A binder for this NUDIX domain-containing protein from Hyphomicrobiales faces a mixed surface. Loops bearing tryptophan, proline and valine lie beside acidic and basic side chains, so it must cover nonpolar groups while finding partners for the charges it strips of water.

Target sequence: MSIGKMLNFQYAALPYRKLSGTALEVMLITSRDTGRWVIPKGWPVVGEAAWDSAAREAREEAGLVGRTGRRAVGRYHYEKLLENGSSIWCMVEVFALEVEQQLASWPERDQRLTRWFVLQEAADAVDEPELGSVIRDLPNHIAPE

The starting binder, 87 residues long: QRFLGLEMSERDYRLYARLFVELFRRYYAGEGSQRELMREFARRFAEEGDAAMAENAAANFAGNLDDARSESDYERYLRRQERALAQ

Structure prediction before any mutation:
Amino acid sequence: MSIGKMLNFQYAALPYRKLSGTALEVMLITSRDTGRWVIPKGWPVVGEAAWDSAAREAREEAGLVGRTGRRAVGRYHYEKLLENGSSIWCMVEVFALEVEQQLASWPERDQRLTRWFVLQEAADAVDEPELGSVIRDLPNHIAPE
Amino acid sequence: QRFLGLEMSERDYRLYARLFVELFRRYYAGEGSQRELMREFARRFAEEGDAAMAENAAANFAGNLDDARSESDYERYLRRQERALAQ
């Protein structure tokens, strides 16, 4: 792995909700390119903290509002193929978002499906193995109380 | 201040935002290919800012171009950077 190829950062929200008992669900959304299951993510914005970027992407891509942790719960890599034929490596820092509501309207509502998954099923649905591990590890980052 | 995974001076991240707004608008107006504008971003960033960051800055710019699918995306992406310039 080249250190130079690891400098393309993105920030993502891992949206979750608590069910009765200790059960968790995670919201996934479909990518606009291939329709695969992903989490809300986007590029850094000058002057915006990473966790605020994650929250904004969750609102814009999935209509989600809630409480976002300020410490990353994990990270994963993927290769982004650009329309110009080249590719770049992206490192995505992931912040947990405890969802309080999904809005009735948001910018990308008509472009993406959103769906709640049981935690393990969400981990199996994403293509990136590292993201699957981040999802499975989520309970270890959530305060018991 | 940390931006693009790097400690970046205020001058450099304002340079990023300024180039972003200019070149993003040109792309949307049909004035250059994604590859051409990515290269121009890198060149101008290297000339006016920290040259060590130029390729990464240009790659992030190109990623934004590639992700913008609609006029709504275009406006949201531009307004984010315009806000940075106003501050």

Structures and outcomes alike are computed, with a prediction rather than an assay deciding each verdict. Every design adds substitutions to the parent, the best binder so far, and is compared with it.

## Design 1: Q1M/Q81H

Q1M/Q81H probably leaves the binder holding the target more tightly. Binder residue 1 makes no stable contact as glutamine or methionine. In helix 4, Gln81 only grazes the target's Pro44–Val46 loop, whereas His81 rests against Val45. The ring may cover this nonpolar patch better, although its effect is not isolated. Both substitutions enter the parent.

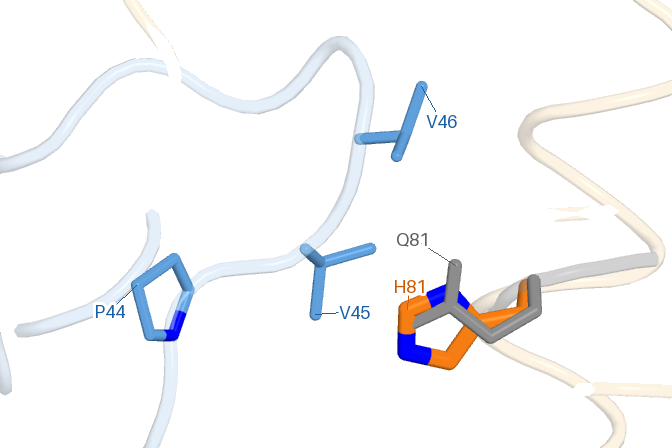
Q81H beside target Pro44, Val45 and Val46, with the old side chain gray, the new one orange and target residues blue. The close-ups each come from a single predicted structure, whose polar contacts are dashed; the discussion ignores those that don't recur across predictions.

## Design 2: M38S/R80Q

Set against the parent, M38S/R80Q is predicted to bind far worse. In helix 4, Arg80 forms salt bridges with target Glu57 and Glu60. Glutamine preserves the packing but offers only a neutral hydrogen bond to Glu60, suggesting that the charge matters. Ser38 also gives up methionine's marginal contact. The parent stands.

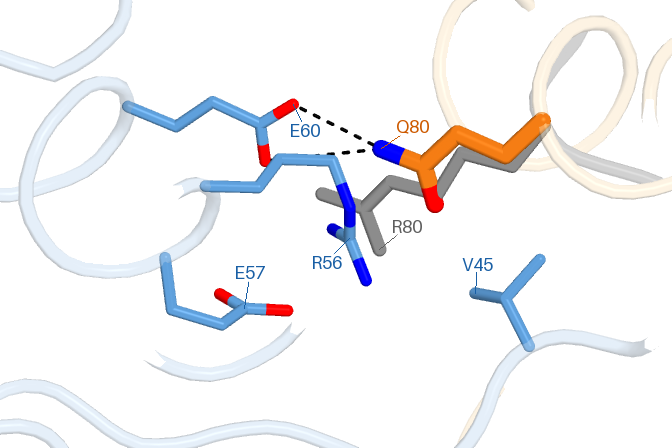
R80Q with target Val45, Arg56, Glu57 and Glu60.

## Design 3: Y28R/N56Y

With Y28R/N56Y, engagement with the target likely intensifies. Binder residue 28 stays outside the interface. In helix 3, Asn56 reaches only target Met6, while Tyr56 lies along Met6, Leu7 and Asn8 and hydrogen-bonds to the Leu7 backbone. That broader contact plausibly explains the gain, and both substitutions are carried forward.

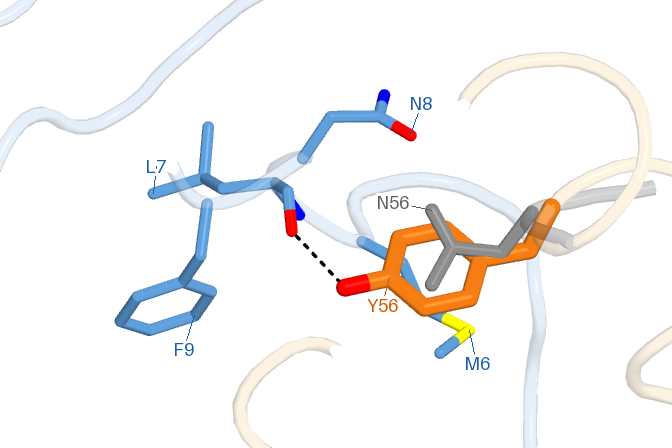
N56Y with target Met6, Leu7, Asn8 and Phe9.

## Design 4: Y56A/S70T

Y56A/S70T probably loosens the binder's hold. Alanine forfeits the tyrosine's packing and hydrogen bond, scarcely reaching target Met6, and Thr70, in a binder loop, merely brushes target Gln111. The lost ring is the likelier cause, and the pair is set aside.

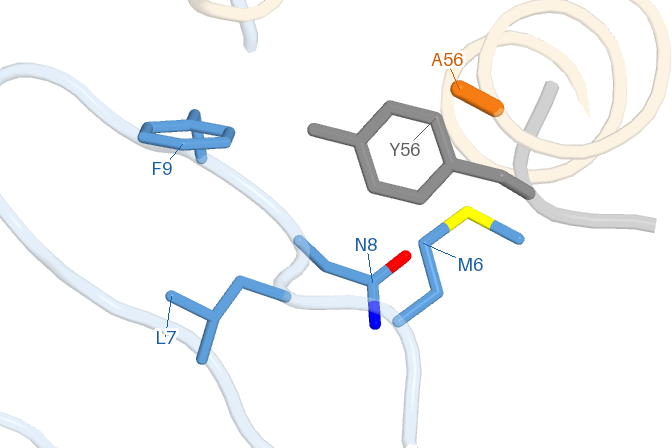
Y56A with target Met6, Leu7, Asn8 and Phe9.

## Design 5: F3L/N64Y

The computed binding of F3L/N64Y is much poorer than the parent's. Phe3, in the binder's first strand, spans target Pro44, Val45 and Val46, but leucine hardly reaches Pro44. Binder residue 64 meets target Trp43 as either asparagine or tyrosine. The loop seems to need a broad side chain, and Phe3 stays.

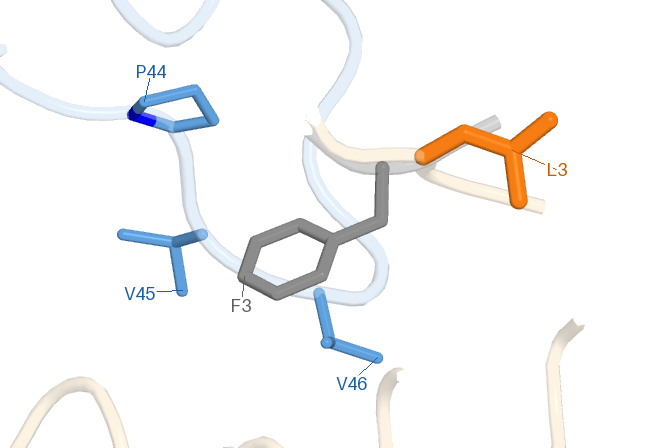
F3L with target Pro44, Val45 and Val46.

## Design 6: N60H/R80S

Engagement likely fades sharply with N60H/R80S. In helix 3, His60 exchanges a hydrogen bond to target Asn8 for one to the Phe9 backbone and adds contact with Trp43. Ser80 still touches target Val45 but loses the salt bridges, again implicating the missing arginine. Neither substitution is kept.

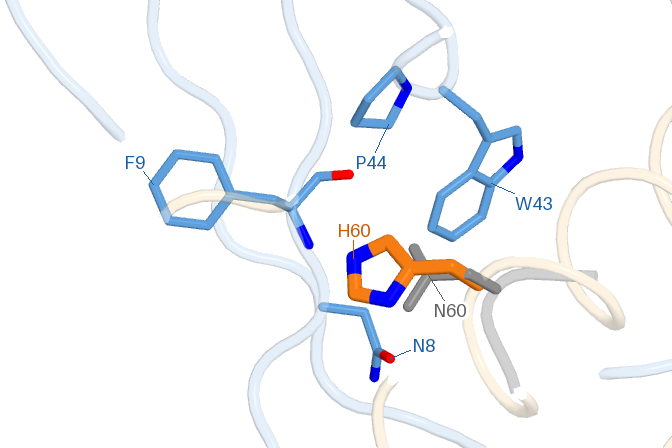
N60H with target Asn8, Phe9, Trp43 and Pro44.

## Design 7: F3Q/R76D

F3Q/R76D probably leaves the binder far more weakly attached, and no reliable complex emerges. In the parent, Arg76 of helix 4 pairs with target Glu60 and Glu108, which would be expected to repel aspartate. Glutamine meanwhile replaces the ring covering the target's valine loop. Either could be responsible, and both are discarded.

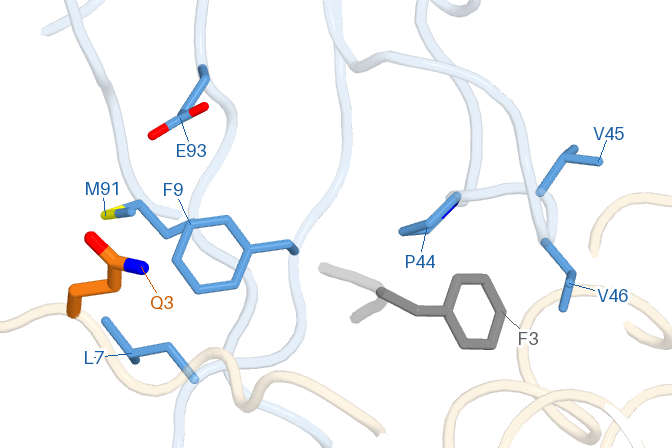
F3Q, laid onto the parent's pose, with target Leu7, Phe9, Pro44, Val45, Val46, Met91 and Glu93.

## Design 8: A17K/R76P

A17K/R76P is predicted to bind far worse than the parent, again without a dependable pose. Proline removes Arg76's charge and may distort helix 4. Lysine puts a long, charged chain where Ala17 of helix 1 sits against target Val46. The parent is unchanged.

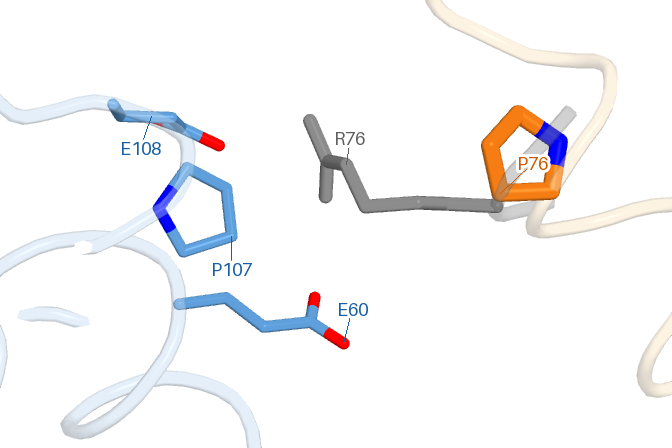
R76P with target Glu60, Pro107 and Glu108.

## Design 9: R35N/R69N

The engagement of R35N/R69N likely weakens. Asn35, in helix 2, still contacts and hydrogen-bonds to target Asn84. In the binder's loop, Asn69 retains a hydrogen bond to target Arg32 but loses arginine's packing on Arg32 and Asp33. This may outweigh any relief from separating like charges, and the pair is dropped.

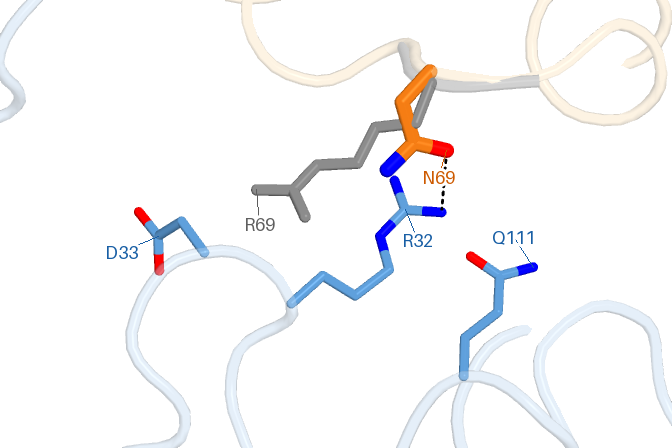
R69N with target Arg32, Asp33 and Gln111.

## Design 10: M1A/A59V

M1A/A59V probably leaves the binder less tightly bound. Val59, in helix 3, gains packing against target Ile88, but Ala1 loses the contact that methionine makes with target Gly47 in the current parent. Binder Asn60 also loses its hydrogen bond to target Asn8. The losses apparently dominate, so the parent remains.

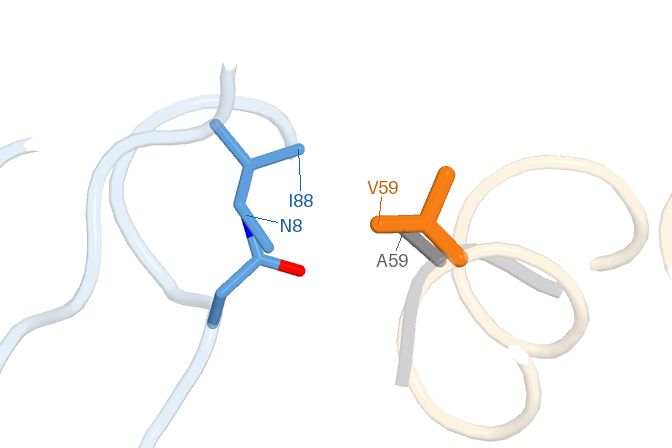
A59V with target Asn8 and Ile88.

## Design 11: Q34L/R35W/N64S/R76F

Q34L/R35W/N64S/R76F is judged far worse in predicted binding, and its placement is uncertain. Phenylalanine cannot reproduce Arg76's salt bridges. The other substitutions replace Gln34 and Arg35, which hydrogen-bond to target Asn84, and shorten the side chain against target Trp43. Their effects cannot be separated, and none is retained.

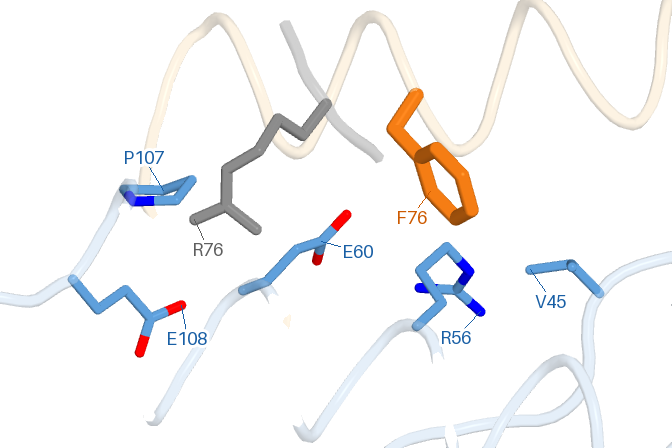
R76F with target Val45, Arg56, Glu60, Pro107 and Glu108.

## Design 12: F3M/A17V/D73N/R76K

Engagement likely falls steeply with F3M/A17V/D73N/R76K, which yields no trustworthy pose and is rejected. Each change looks mild, yet methionine lacks Phe3's ring, valine adds bulk beside target Val46, and asparagine cannot form Asp73's salt bridge with target Arg32. Lys76 keeps a positive charge without arginine's broad guanidinium group, and that does not suffice in this combination.

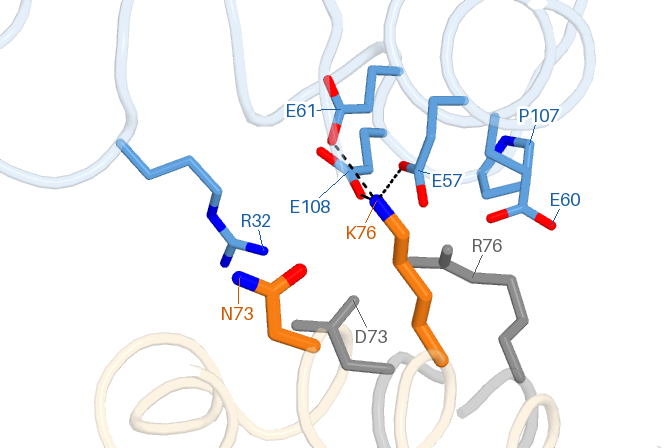
R76K and D73N with target Arg32, Glu57, Glu60, Glu61, Pro107 and Glu108.

## Design 13: Y56N/G63L

Y56N/G63L probably weakens binding greatly. Asn56 makes no lasting contact. Gly63 of helix 3 hydrogen-bonds through its backbone to target Trp43, and leucine replaces that bond with packing on Trp43 and Ile88. Since the binder has already tolerated Asn56, the added bulk may be preventing a close approach. The parent stands.

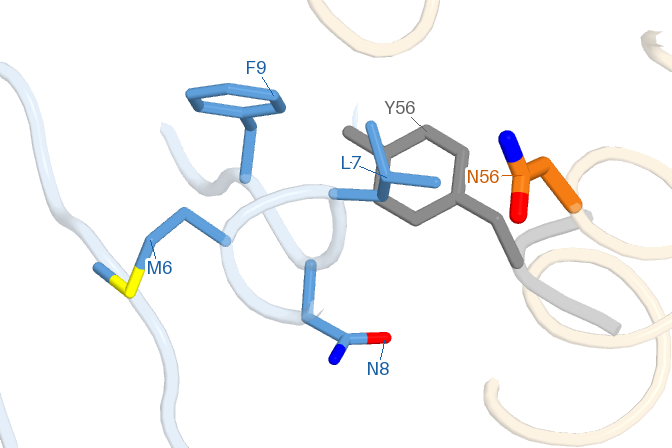
Y56N with target Met6, Leu7, Asn8 and Phe9.

## Design 14: L6F/Q34V/R35E/Y56P

The modelled binding of L6F/Q34V/R35E/Y56P is about equivalent to the parent's. Val34 and Glu35 abandon the hydrogen bonds to target Asn84, Phe6 leaves target Met6, and Pro56 retains only Met6. New packing of binder Leu4, Tyr16 and Met38 on target Phe9, Val46 and Ile3, respectively, may compensate. The variant is not adopted, but it suggests that these peripheral contacts are replaceable.

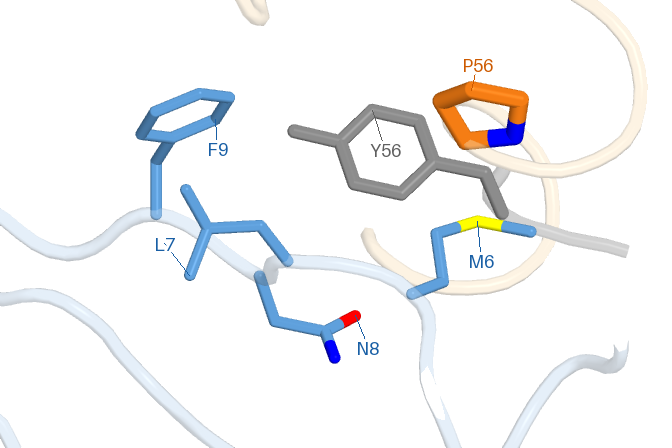
Y56P with target Met6, Leu7, Asn8 and Phe9.

## Design 15: L6A/A17D/D67N/R69K

With L6A/A17D/D67N/R69K, engagement likely drops severely, and the binder cannot be placed with confidence. Asp67 of helix 3 links target Arg32, Trp43 and Lys80, and asparagine cannot supply its salt bridge to Lys80. Asp17 brings charge beside target Val46, while Ala6 and Lys69 shorten side chains that contact the target. No single cause is identifiable, and all are discarded.

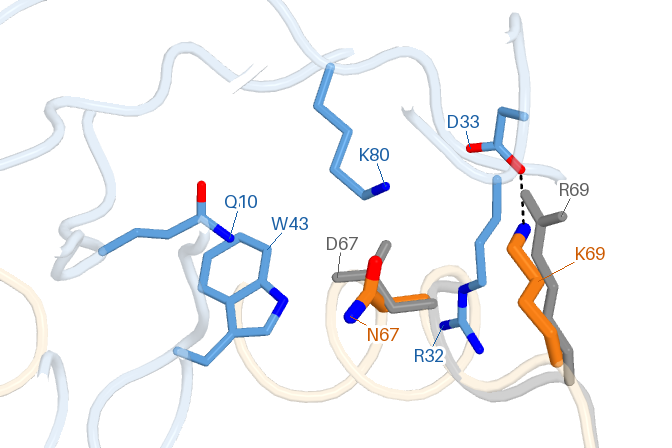
D67N and R69K with target Gln10, Arg32, Asp33, Trp43 and Lys80.

## Design 16: Y56L/A59F/N60M/A84V

Y56L/A59F/N60M/A84V probably leaves the binder much less tightly bound. Phe59 reaches target Ile88, Met60 moves from Asn8 to Trp43 and Pro44, and Val84 stays on Val46. However, Leu56 and Met60 lose their predecessors' hydrogen bonds, and binder Phe3 slips off target Val45. The added nonpolar bulk may disturb the fit, and it is not kept.

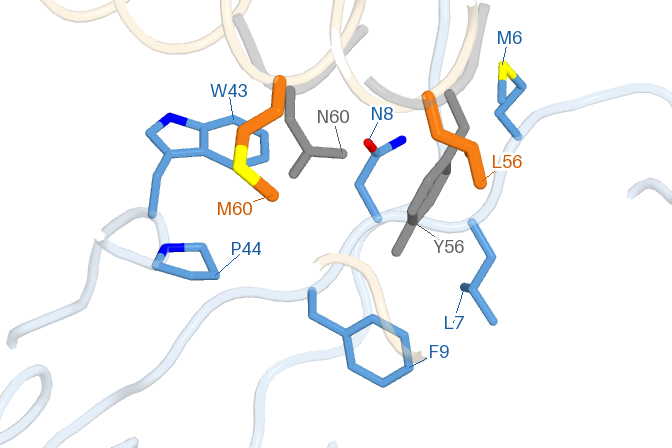
Y56L and N60M with target Met6, Leu7, Asn8, Phe9, Trp43 and Pro44.

## Design 17: Y56D/N60Q

Compared with the parent, Y56D/N60Q is predicted to bind worse. Asp56 touches only target Met6. The longer Gln60 reaches target Trp43 and the Phe9 backbone, much as histidine does, but gives up the hydrogen bond to Asn8. These new contacts apparently fail to repay the losses, and the parent remains.

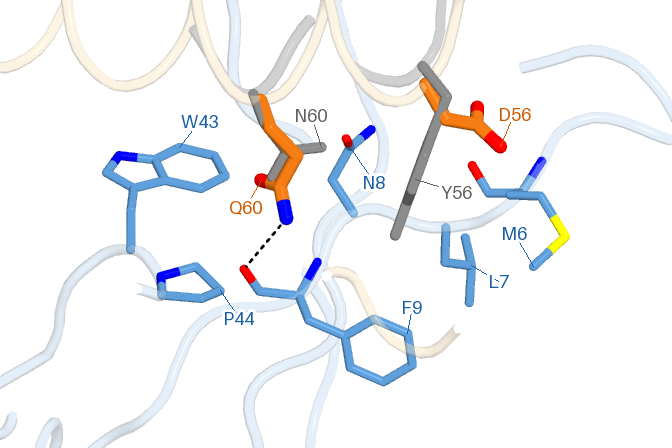
N60Q and Y56D with target Met6, Leu7, Asn8, Phe9, Trp43 and Pro44.

## Design 18: Y13M/Y56A/D66Y/S70T

The engagement of Y13M/Y56A/D66Y/S70T likely strengthens, and it becomes the parent. Because Y56A/S70T alone is unfavorable, the gain points to Y13M, D66Y or both. Met13, in helix 1, preserves contact with target Val46. In helix 3, Asp66 pairs with target Lys80 but lies near acidic Glu83. Tyr66 surrenders that salt bridge and a hydrogen bond, removes the repulsion, and packs against target Leu82 and Ile88. A ring plausibly suits this nonpolar surface better.

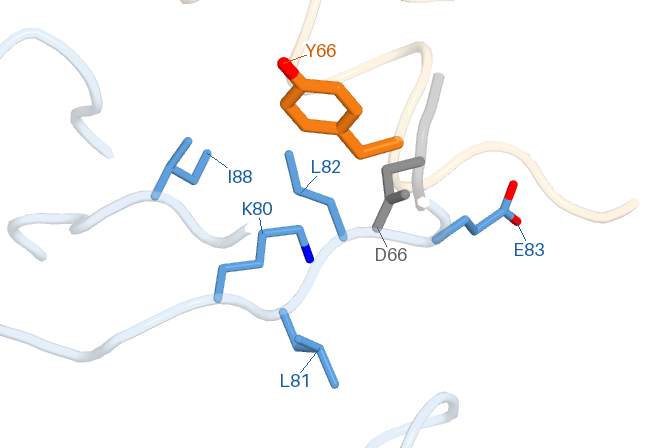
D66Y with target Lys80, Leu81, Leu82, Glu83 and Ile88.

## Design 19: R35E/A42E

R35E/A42E probably leaves binding about as tight as before. In the current parent, neither helix 2 position maintains contact with the target, and the glutamates add none, which would explain why the charge change matters so little. The parent is retained.

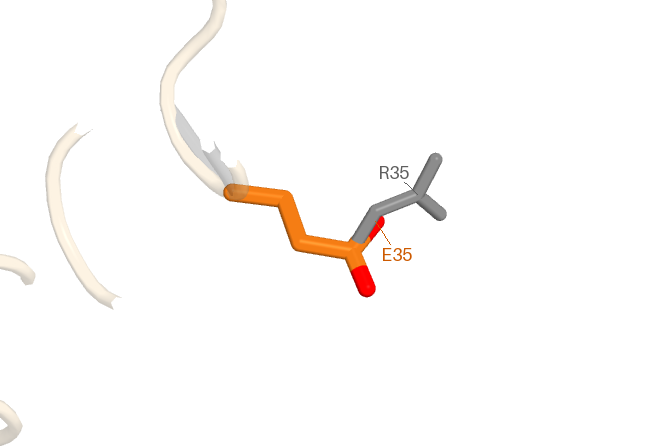
R35E, with no target residue close enough to be drawn.

## Requirements of the site

Design 18 is the best overall, with a confidently modelled interface and far better predicted binding than the starting binder. Relative to the start, it carries Q1M/Y13M/Y28R/N56A/D66Y/S70T/Q81H.

Final sequence: MRFLGLEMSERDMRLYARLFVELFRRYRAGEGSQRELMREFARRFAEEGDAAMAEAAAANFAGNLYDARTESDYERYLRRHERALAQ

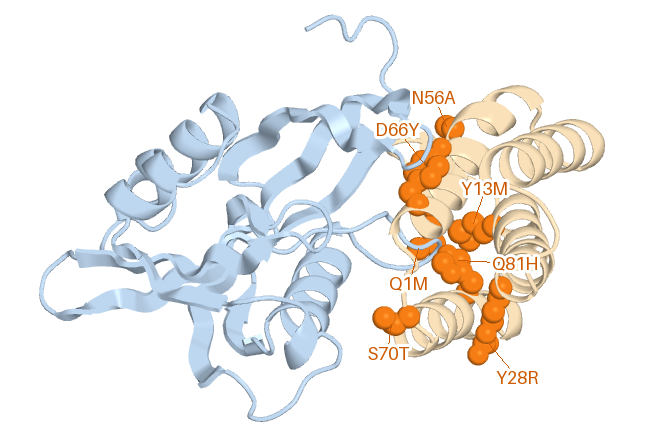
The final complex, with the target pale blue, the binder pale orange and side chains that differ from the start as orange spheres.

The predictions favor nonpolar cover for the target's Pro44–Val46 loop, supplied by binder Phe3 with Leu4, Met13, Tyr16 and His81, and a ring at binder position 66 against target Leu82 and Ile88. They also favor matched charges: binder Arg76 and Arg80 at the acidic patch around target Glu60, Asp67 at target Lys80, and Arg69 and Asp73 at target Asp33 and Arg32. Near target Trp43 and Pro44, they prefer the binder's compact, hydrogen-bonding Gly63 and Asn60. Binder positions 34, 35 and 56 are more negotiable.

Because substitutions come in groups, these assignments remain inferences. The computed results argue against removing Phe3's ring, replacing either helix 4 arginine at the acidic patch, neutralizing Asp67, or adding bulk or charge at binder position 17. They likewise discourage crowding positions 59, 60 and 63, even when a larger side chain finds new contacts.